Recognition of a MORN repeat variant by a nanobody

The starting design was a nanobody of 122 residues, set against the strands and loops of a MORN repeat variant from Bacteroidota.

Target sequence: MFTVQVIESSTGKPAYYKRVGVIFSGFFRGMTQDKYTDKDGEVHFTEDNGEGAIYVQGKKVYEGRIEGRKVIYI

Starting design: EVQLVESGGGLVQPGGSLRLSCAASGFISEVYFDSWVRQAPGKGLEWVADINESGTKKYYVDSVKGRFTISRDNAKKSLYLQMNSLRAEDTAVYYCARREYDLEENKMSIHRGQGTLVTVSS

Predicted complex (target, then binder):
């Protein structure tokens, strides 16, 4: 399980209702279904930790180990 | 129409080397991972290696680490697998594959080539 938080760089505030998707390395790992950030800018994923990429509003914003909490500035 | 075409398979002795190529055409999406997967006679598909679209992140199944290298040349729209120190258990049909993600439709598509046979035998 892991959490993604999205922050608006221009305001320093959580970014509400941003579409977040995670695609894992490993041919059989698959991908998350996209989810939208809450009022705290957070999305909680129940998938296992792994290597992959995080996309926000269709743009890759992180690539590497995905675990714990990832804070993303857009 | 999207297409993946593998080449470079053949018969090689144990300890030998082989380089597989995969030509990609017709793809538009910028959101994807490329893979090599293989299928040994009478077995299911086994993932071998992944590479991201820029070529900066590479991942391998433990059984091939240190022996196989995945790479890409984006100017040539090509994916490669360099296989060194080959063993009999590496005998399989090798496929290149692309997992494309359509972020507007929240869908993933999997594309796979026809495969190229690698036989490792004395």
């Amino acid at each position: 399980m892991f959490t993604v938080q999205v922050i608006e760089s221009s305001t320093g505030k959580p970014a509400y209702y941003k579409r977040v998707g995670v695609i894992f390395s490993g041919f059989f790992r698959g991908m998350t279904q996209d989810k939208y950030t809450d009022k705290d800018g957070e999305v909680h994923f129940t998938e296992d930790n792994g290597e992959g990429a995080i996309y926000v509003q269709g743009k890759k914003v992180y690539e590497g180990r995905i675990e714990g909490r990832k804070v993303i500035y857009i | 129409e999207v297409q993946l075409v593998e080449s470079g398979g053949g018969l090689v002795q144990p300890g030998g080397s082989l380089r597989l190529s995969c030509a990609a055409s017709g793809f538009i999406s910028e959101v994807y991972f490329d893979s090599w997967v293989r299928q040994a006679p009478g077995k299911g598909l086994e993932w071998v290696a992944d590479i991201n679209e820029s070529g900066t992140k590479k991942y391998y199944v433990d059984s091939v680490k240190g022996r196989f290298t995945i790479s890409r040349d984006n100017a040539k729209k090509s994916l490669y697998l360099q296989m060194n120190s080959l063993r009999a258990e590496d005998t399989a049909v090798y496929y290149c594959a692309r997992r494309e993600y359509d972020l507007e439709e929240n869908k993933m598509s999997i594309h796979r080539g026809q495969g190229t046979l690698v036989t490792v035998s004395s």

With each chain numbered sequentially, rather than by an antibody scheme, binder residues V37, W47, A97, R99 and I110 gathered around F27 in a target loop. The binder's first recognition loop, CDR1, lay against target I23, F24 and Y55. CDR2 faced target S25, G26, E51, K60 and E63, while CDR3 reached across to target M31 and D34. Every structure and every effect on binding described here came from computation, not experiment. Each variant was made from the best design so far, and its mutations were kept only where stated.

The first variant was Y59->D/N106->Q. In CDR2, Y59 had rested against target S25 and E51, and in CDR3, N106 had hydrogen-bonded to the backbone of target D34. The starting design was predicted to remain the better binder. The variant could not be placed reliably, so neither mutation could be singled out.

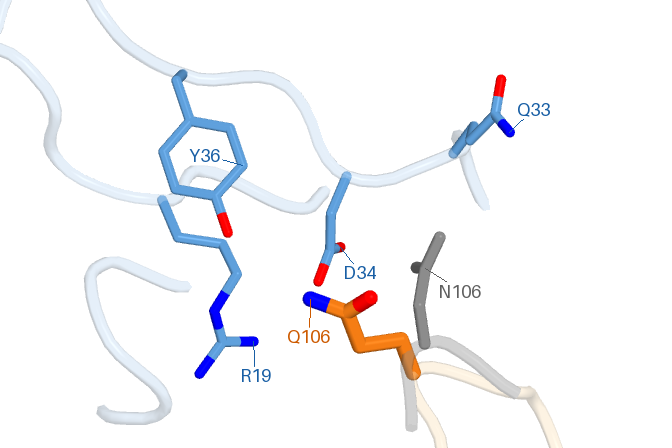
N106->Q, with the old side chain in gray, the new one in orange, and target R19, Q33, D34 and Y36 in blue. Here and below, any dashes link polar atoms that lie close in one sampled model; the description keeps to bonds found in a majority of the models.

E53->I replaced a CDR2 glutamate that formed a salt bridge with target K60 but also lay near the like charge of target E63. In a word, the prediction was worse. No dependable structure emerged, though the result suggested that the attraction was worth more than relief from the repulsion.

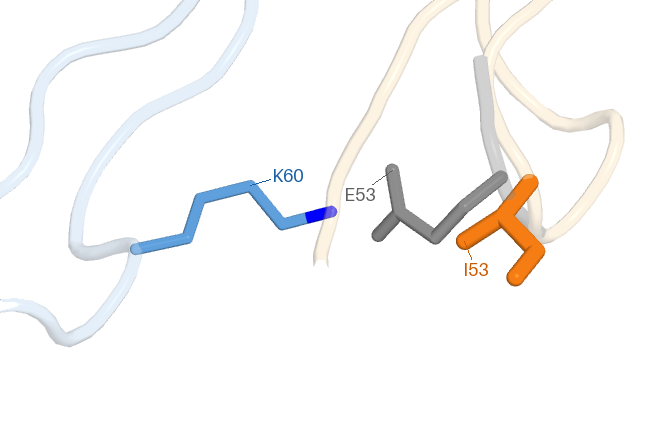
E53->I beside target K60.

F33->Y added a hydroxyl to a CDR1 ring that lay against target I23 and F24. The variant showed improved predicted binding and became the best design so far. The tyrosine kept both contacts, reached target S25 and hydrogen-bonded to target E63. It probably gained by giving the carboxylate a partner without sacrificing aromatic packing.

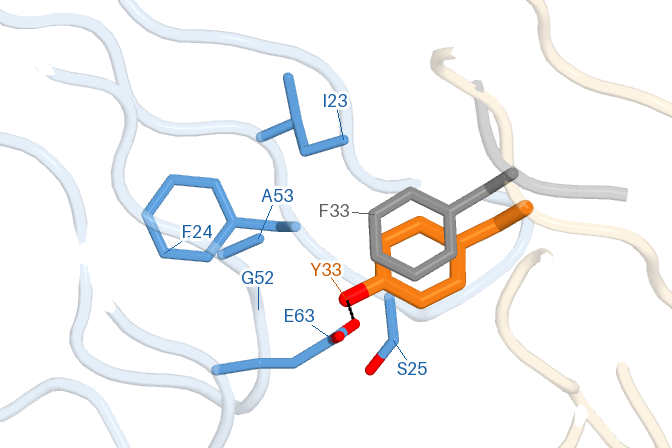
F33->Y among target I23, F24, S25 and E63.

N52->Y put a large ring in CDR2 where asparagine had touched and hydrogen-bonded to target E63. The best design so far was predicted to stay ahead by a wide margin. The variant's position was uncertain, but tyrosine may have been too bulky to reproduce the short amide's bond.

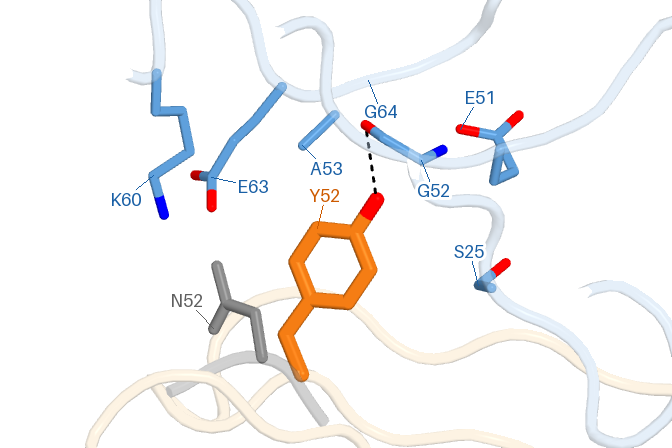
N52->Y near target E51, K60 and E63.

R99->K exchanged one positive side chain for another in CDR3, where arginine had contacted target F27 and hydrogen-bonded to the backbone of target F24 and G26. The computed effect was essentially neutral, and arginine stayed. Lysine still met target F27 and bonded to the target backbone at G26, F27 and R29, so the loop apparently accepted more than one arrangement.

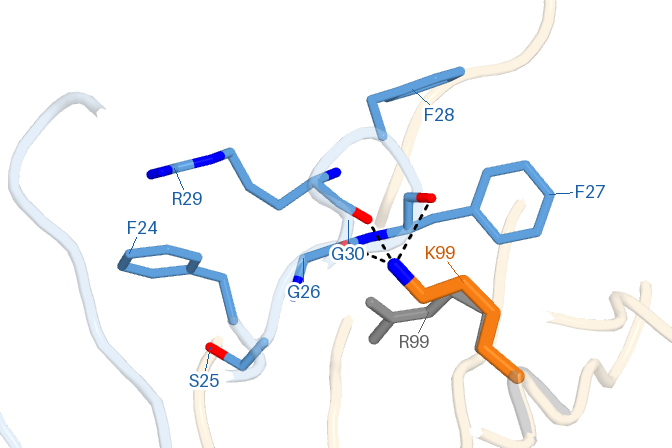
R99->K along target residues F24 to G30.

A97->M lengthened a small CDR3 side chain that touched target F27. The variant showed reduced binding in the calculation. It yielded no trustworthy geometry, leaving a poor fit of the long, flexible methionine as only a possibility.

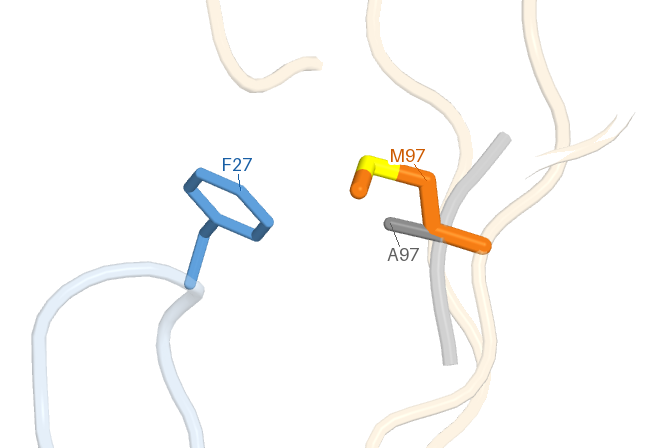
A97->M next to target F27.

D50->L made a CDR2 position hydrophobic, where aspartate had touched target S25 and hydrogen-bonded to the backbone of target G26. The best design so far was expected to remain the stronger binder. Leucine kept the S25 contact but lost the bond. Although new contacts formed elsewhere, binder Y33 parted from target F24, and binder W47 from target G26 and F28. Leucine's bulk may have unsettled the fit of this loop.

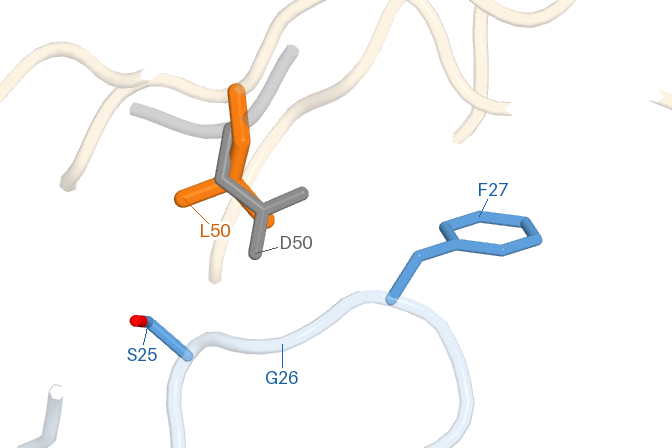
D50->L beside target S25, G26 and F27.

Y33->L put an aliphatic side chain in place of the ring that covered target I23, F24 and S25 and bonded to target E63. The prediction, in brief, was far worse. No reliable complex was obtained, but leucine offered neither a flat face nor a hydroxyl, which plausibly explained the loss.

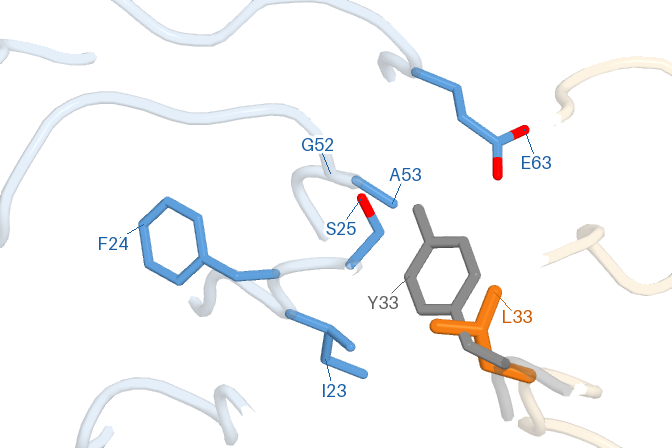
Y33->L with target I23, F24, S25 and E63.

R99->T shortened and neutralized the side chain that reached target F27 and the backbone of target F24 and G26. The variant showed roughly unchanged predicted binding and was not kept. Threonine only grazed F27 and made none of the backbone bonds, while binder Y101 and M108 gained contact with target G30. Either that packing compensated, or arginine's bonds contributed little overall.

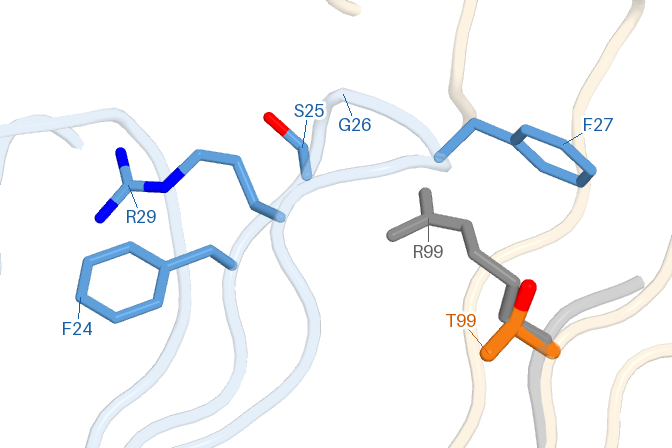
R99->T facing target F24, G26, F27 and R29.

D50->T placed a small, uncharged residue where aspartate met target S25 and the backbone of target G26. This variant was predicted to outperform the best design so far, and it was carried forward. Threonine scarcely reached S25, and binder W47 lost contact with target G26 and F28, but binder S35 now met target F27 and binder R99 bonded to the backbone of target S25. Leucine had caused these shifts too, so they could not alone explain the gain. Threonine perhaps avoided burying a charge while leaving binder Y33 undisturbed.

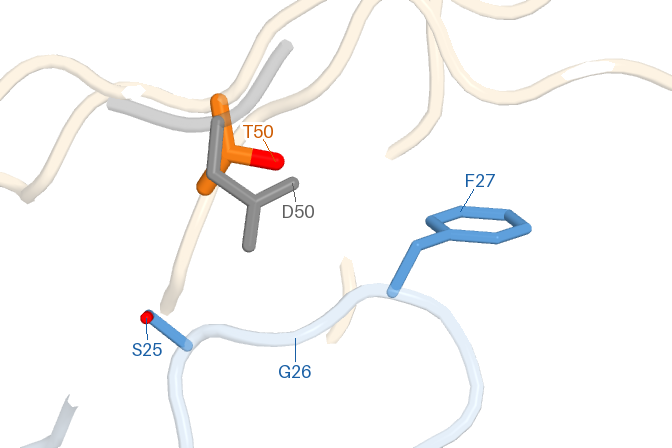
D50->T beside target S25, G26 and F27.

Y59->F/Y101->R removed the hydroxyl from the ring lying on target S25 and E51, and replaced a CDR3 ring lying on target I23 and M31. The computed verdict was much worse. F59 retained its contacts. R101 kept target M31 and formed a salt bridge with target D34, but left I23 and approached the positive target R19, while binder L103 lost target Y55 and G58. Arginine seemed the likelier cause, although neither mutation was tested alone.

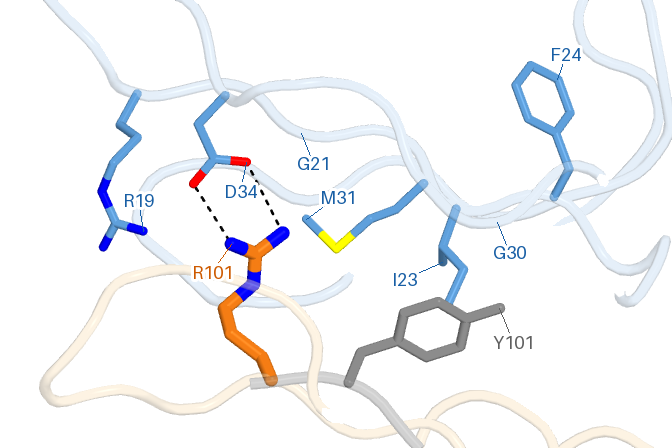
Y101->R among target R19, I23, M31 and D34.

Y33->L was tried again, now alongside T50, replacing the tyrosine that still engaged target I23, F24, S25 and E63. The variant showed sharply reduced predicted binding. Leucine merely brushed the first three and made no bond to E63, supporting the inference that this site needed the ring's reach and its polar tip.

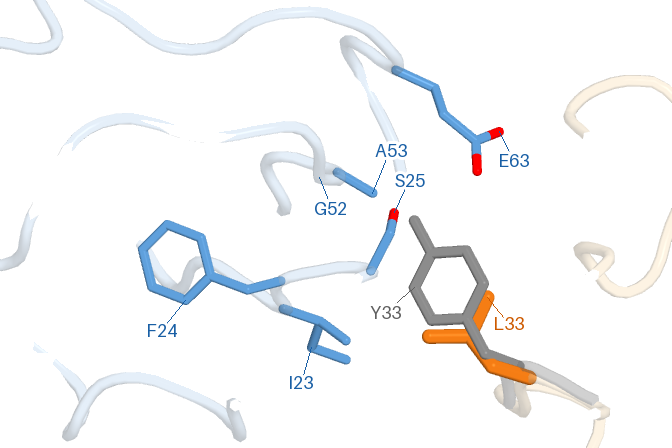
Y33->L opposite target I23, F24, S25 and E63.

K57->H altered a CDR2 residue that leaned against target E63. The variant was predicted to roughly match the best design so far, and lysine was retained. Histidine made the same contact, suggesting that a full positive charge mattered little here.

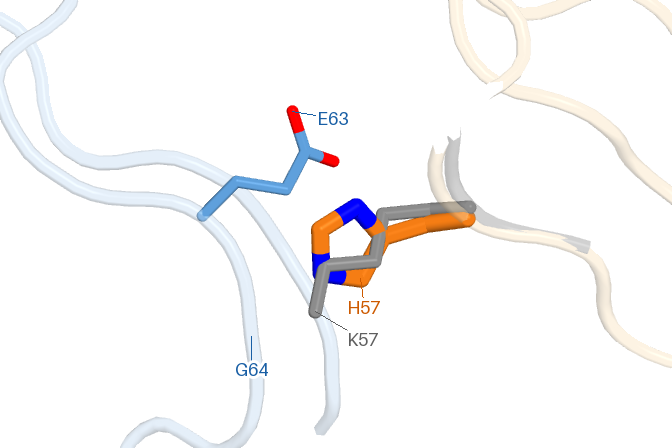
K57->H near target E63 and G64.

A97->L/Y101->F enlarged the alanine beside target F27 and took the hydroxyl off the ring against target I23 and M31. In a word, the prediction was better, and both mutations were kept. L97 lay against F27, and F101 added target G30 to its contacts. New hydrogen bonds joined binder Y59 to target E51 and binder R99 to the backbone of target R29. Closer hydrophobic packing was a plausible cause, with branched leucine perhaps fitting where methionine had not, but the credit belonged to the pair.

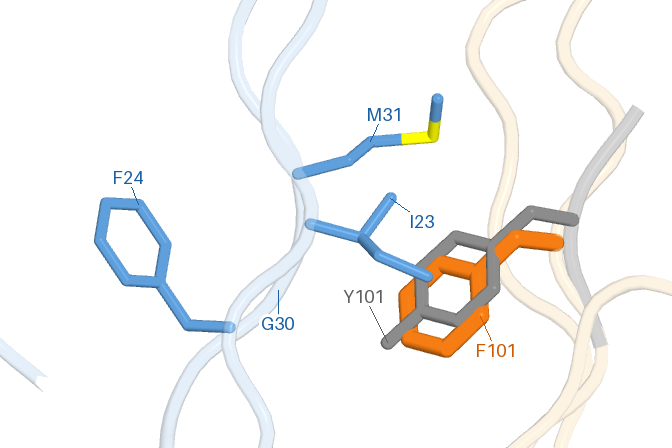
Y101->F with target I23, F24, G30 and M31.

V31->W/F101->W introduced tryptophans at the CDR1 contact with target Y55 and the CDR3 contact with target I23, G30 and M31. The variant showed greatly reduced binding in the model. Both larger residues kept the same partners, and binder N106 gained a hydrogen bond to target Q33, so the contacts did not explain the decline.

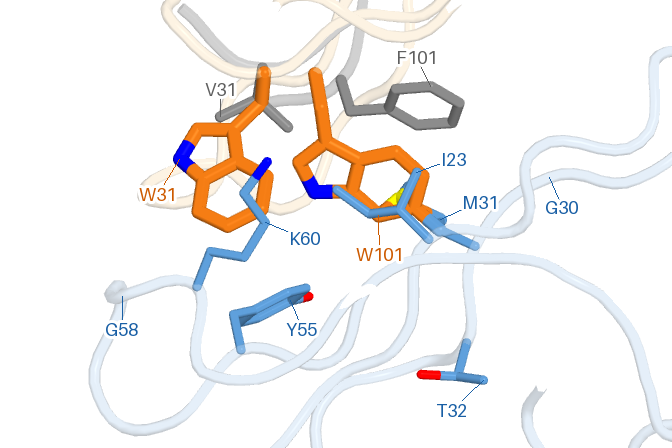
V31->W/F101->W with target I23, G30, M31 and Y55.

T50->Q/N106->H lengthened the threonine that skimmed target S25 and replaced an asparagine that by now rested on target M31. The best design so far was predicted to remain much the better binder. Q50 bonded to the backbone of S25 and H106 kept M31, but binder Y33 lost target I23 and F24, and binder S35 lost target F27. The new bond may have come at the expense of neighboring packing, though the two mutations were not separated.

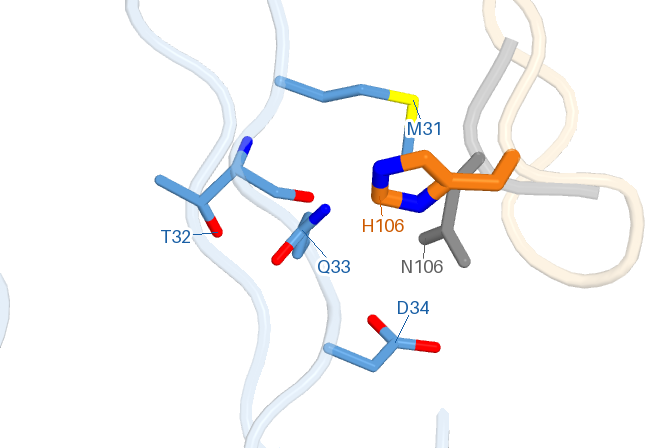
N106->H beside target M31, T32, Q33 and D34.

F101->H set a smaller, more polar ring where phenylalanine contacted target I23, G30 and M31. Put simply, predicted binding was worse. Histidine kept those partners, but binder R99 lost its contact with target F27 and its bond to the backbone of target S25. The largely nonpolar patch probably repaid histidine poorly for leaving water.

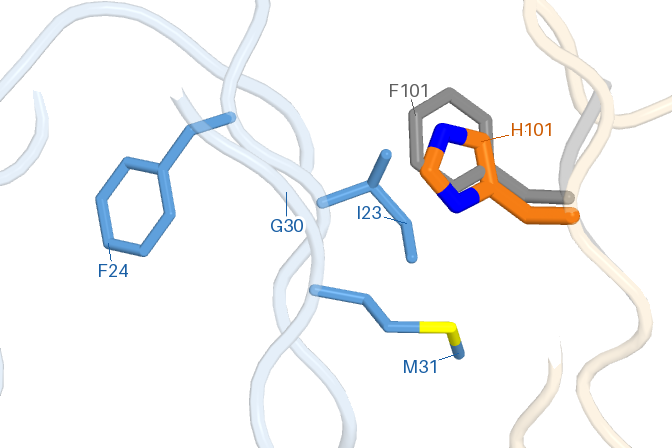
F101->H against target I23, F24, G30 and M31.

T50->D/K57->V restored aspartate where threonine lightly touched target S25, and put valine where lysine met target E63. The variant showed far weaker predicted binding. D50 regained its bond to the backbone of target G26, and V57 still touched E63. Despite some new packing elsewhere, binder S35 lost target F27, and binder Y59 and R99 lost their bonds to target E51 and S25, respectively. This agreed with the earlier preference for threonine, although a nonpolar valine beside a carboxylate may also have contributed.

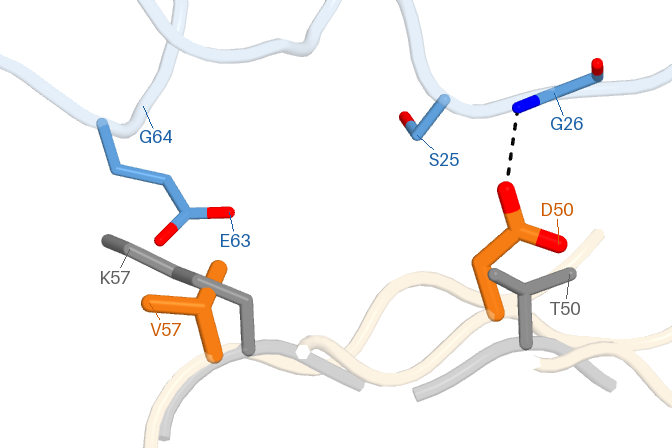
T50->D/K57->V with target S25, G26, E63 and G64.

The best design overall carried F33->Y/D50->T/A97->L/Y101->F. It was predicted to bind far better than the starting design, and its interface was modelled with confidence.

Final design: EVQLVESGGGLVQPGGSLRLSCAASGFISEVYYDSWVRQAPGKGLEWVATINESGTKKYYVDSVKGRFTISRDNAKKSLYLQMNSLRAEDTAVYYCLRREFDLEENKMSIHRGQGTLVTVSS

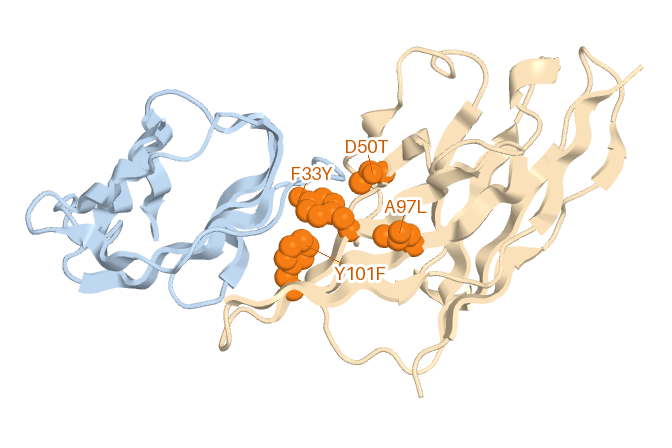
The final complex, with the target in pale blue, the binder in pale orange and the side chains that differ from the start as orange spheres.

The predictions favored a binder that surrounded target F27 with mostly nonpolar surface, supplied by V37, W47 and L97 with help from S35 and R99. They favored tyrosine at binder position 33, spanning target I23, F24 and S25 while bonding to E63, and a small, uncharged residue at position 50. At position 101, phenylalanine suited the target's I23 and M31 patch, although its advantage over tyrosine was seen only together with L97. Toward target E63, K60 and E51, the predictions favored keeping binder N52 and E53 and, less certainly, Y59. Positions 57 and 99 tolerated the single mutations tried.

The predictions disfavored leucine at binder positions 33 and 50, tyrosine at 52, isoleucine at 53, methionine at 97 and histidine at 101, as well as the pairs that put arginine or tryptophan at 101, or glutamine or aspartate at 50. An added hydrogen bond or salt bridge was no assurance of better predicted binding, particularly when the packing around it was lost.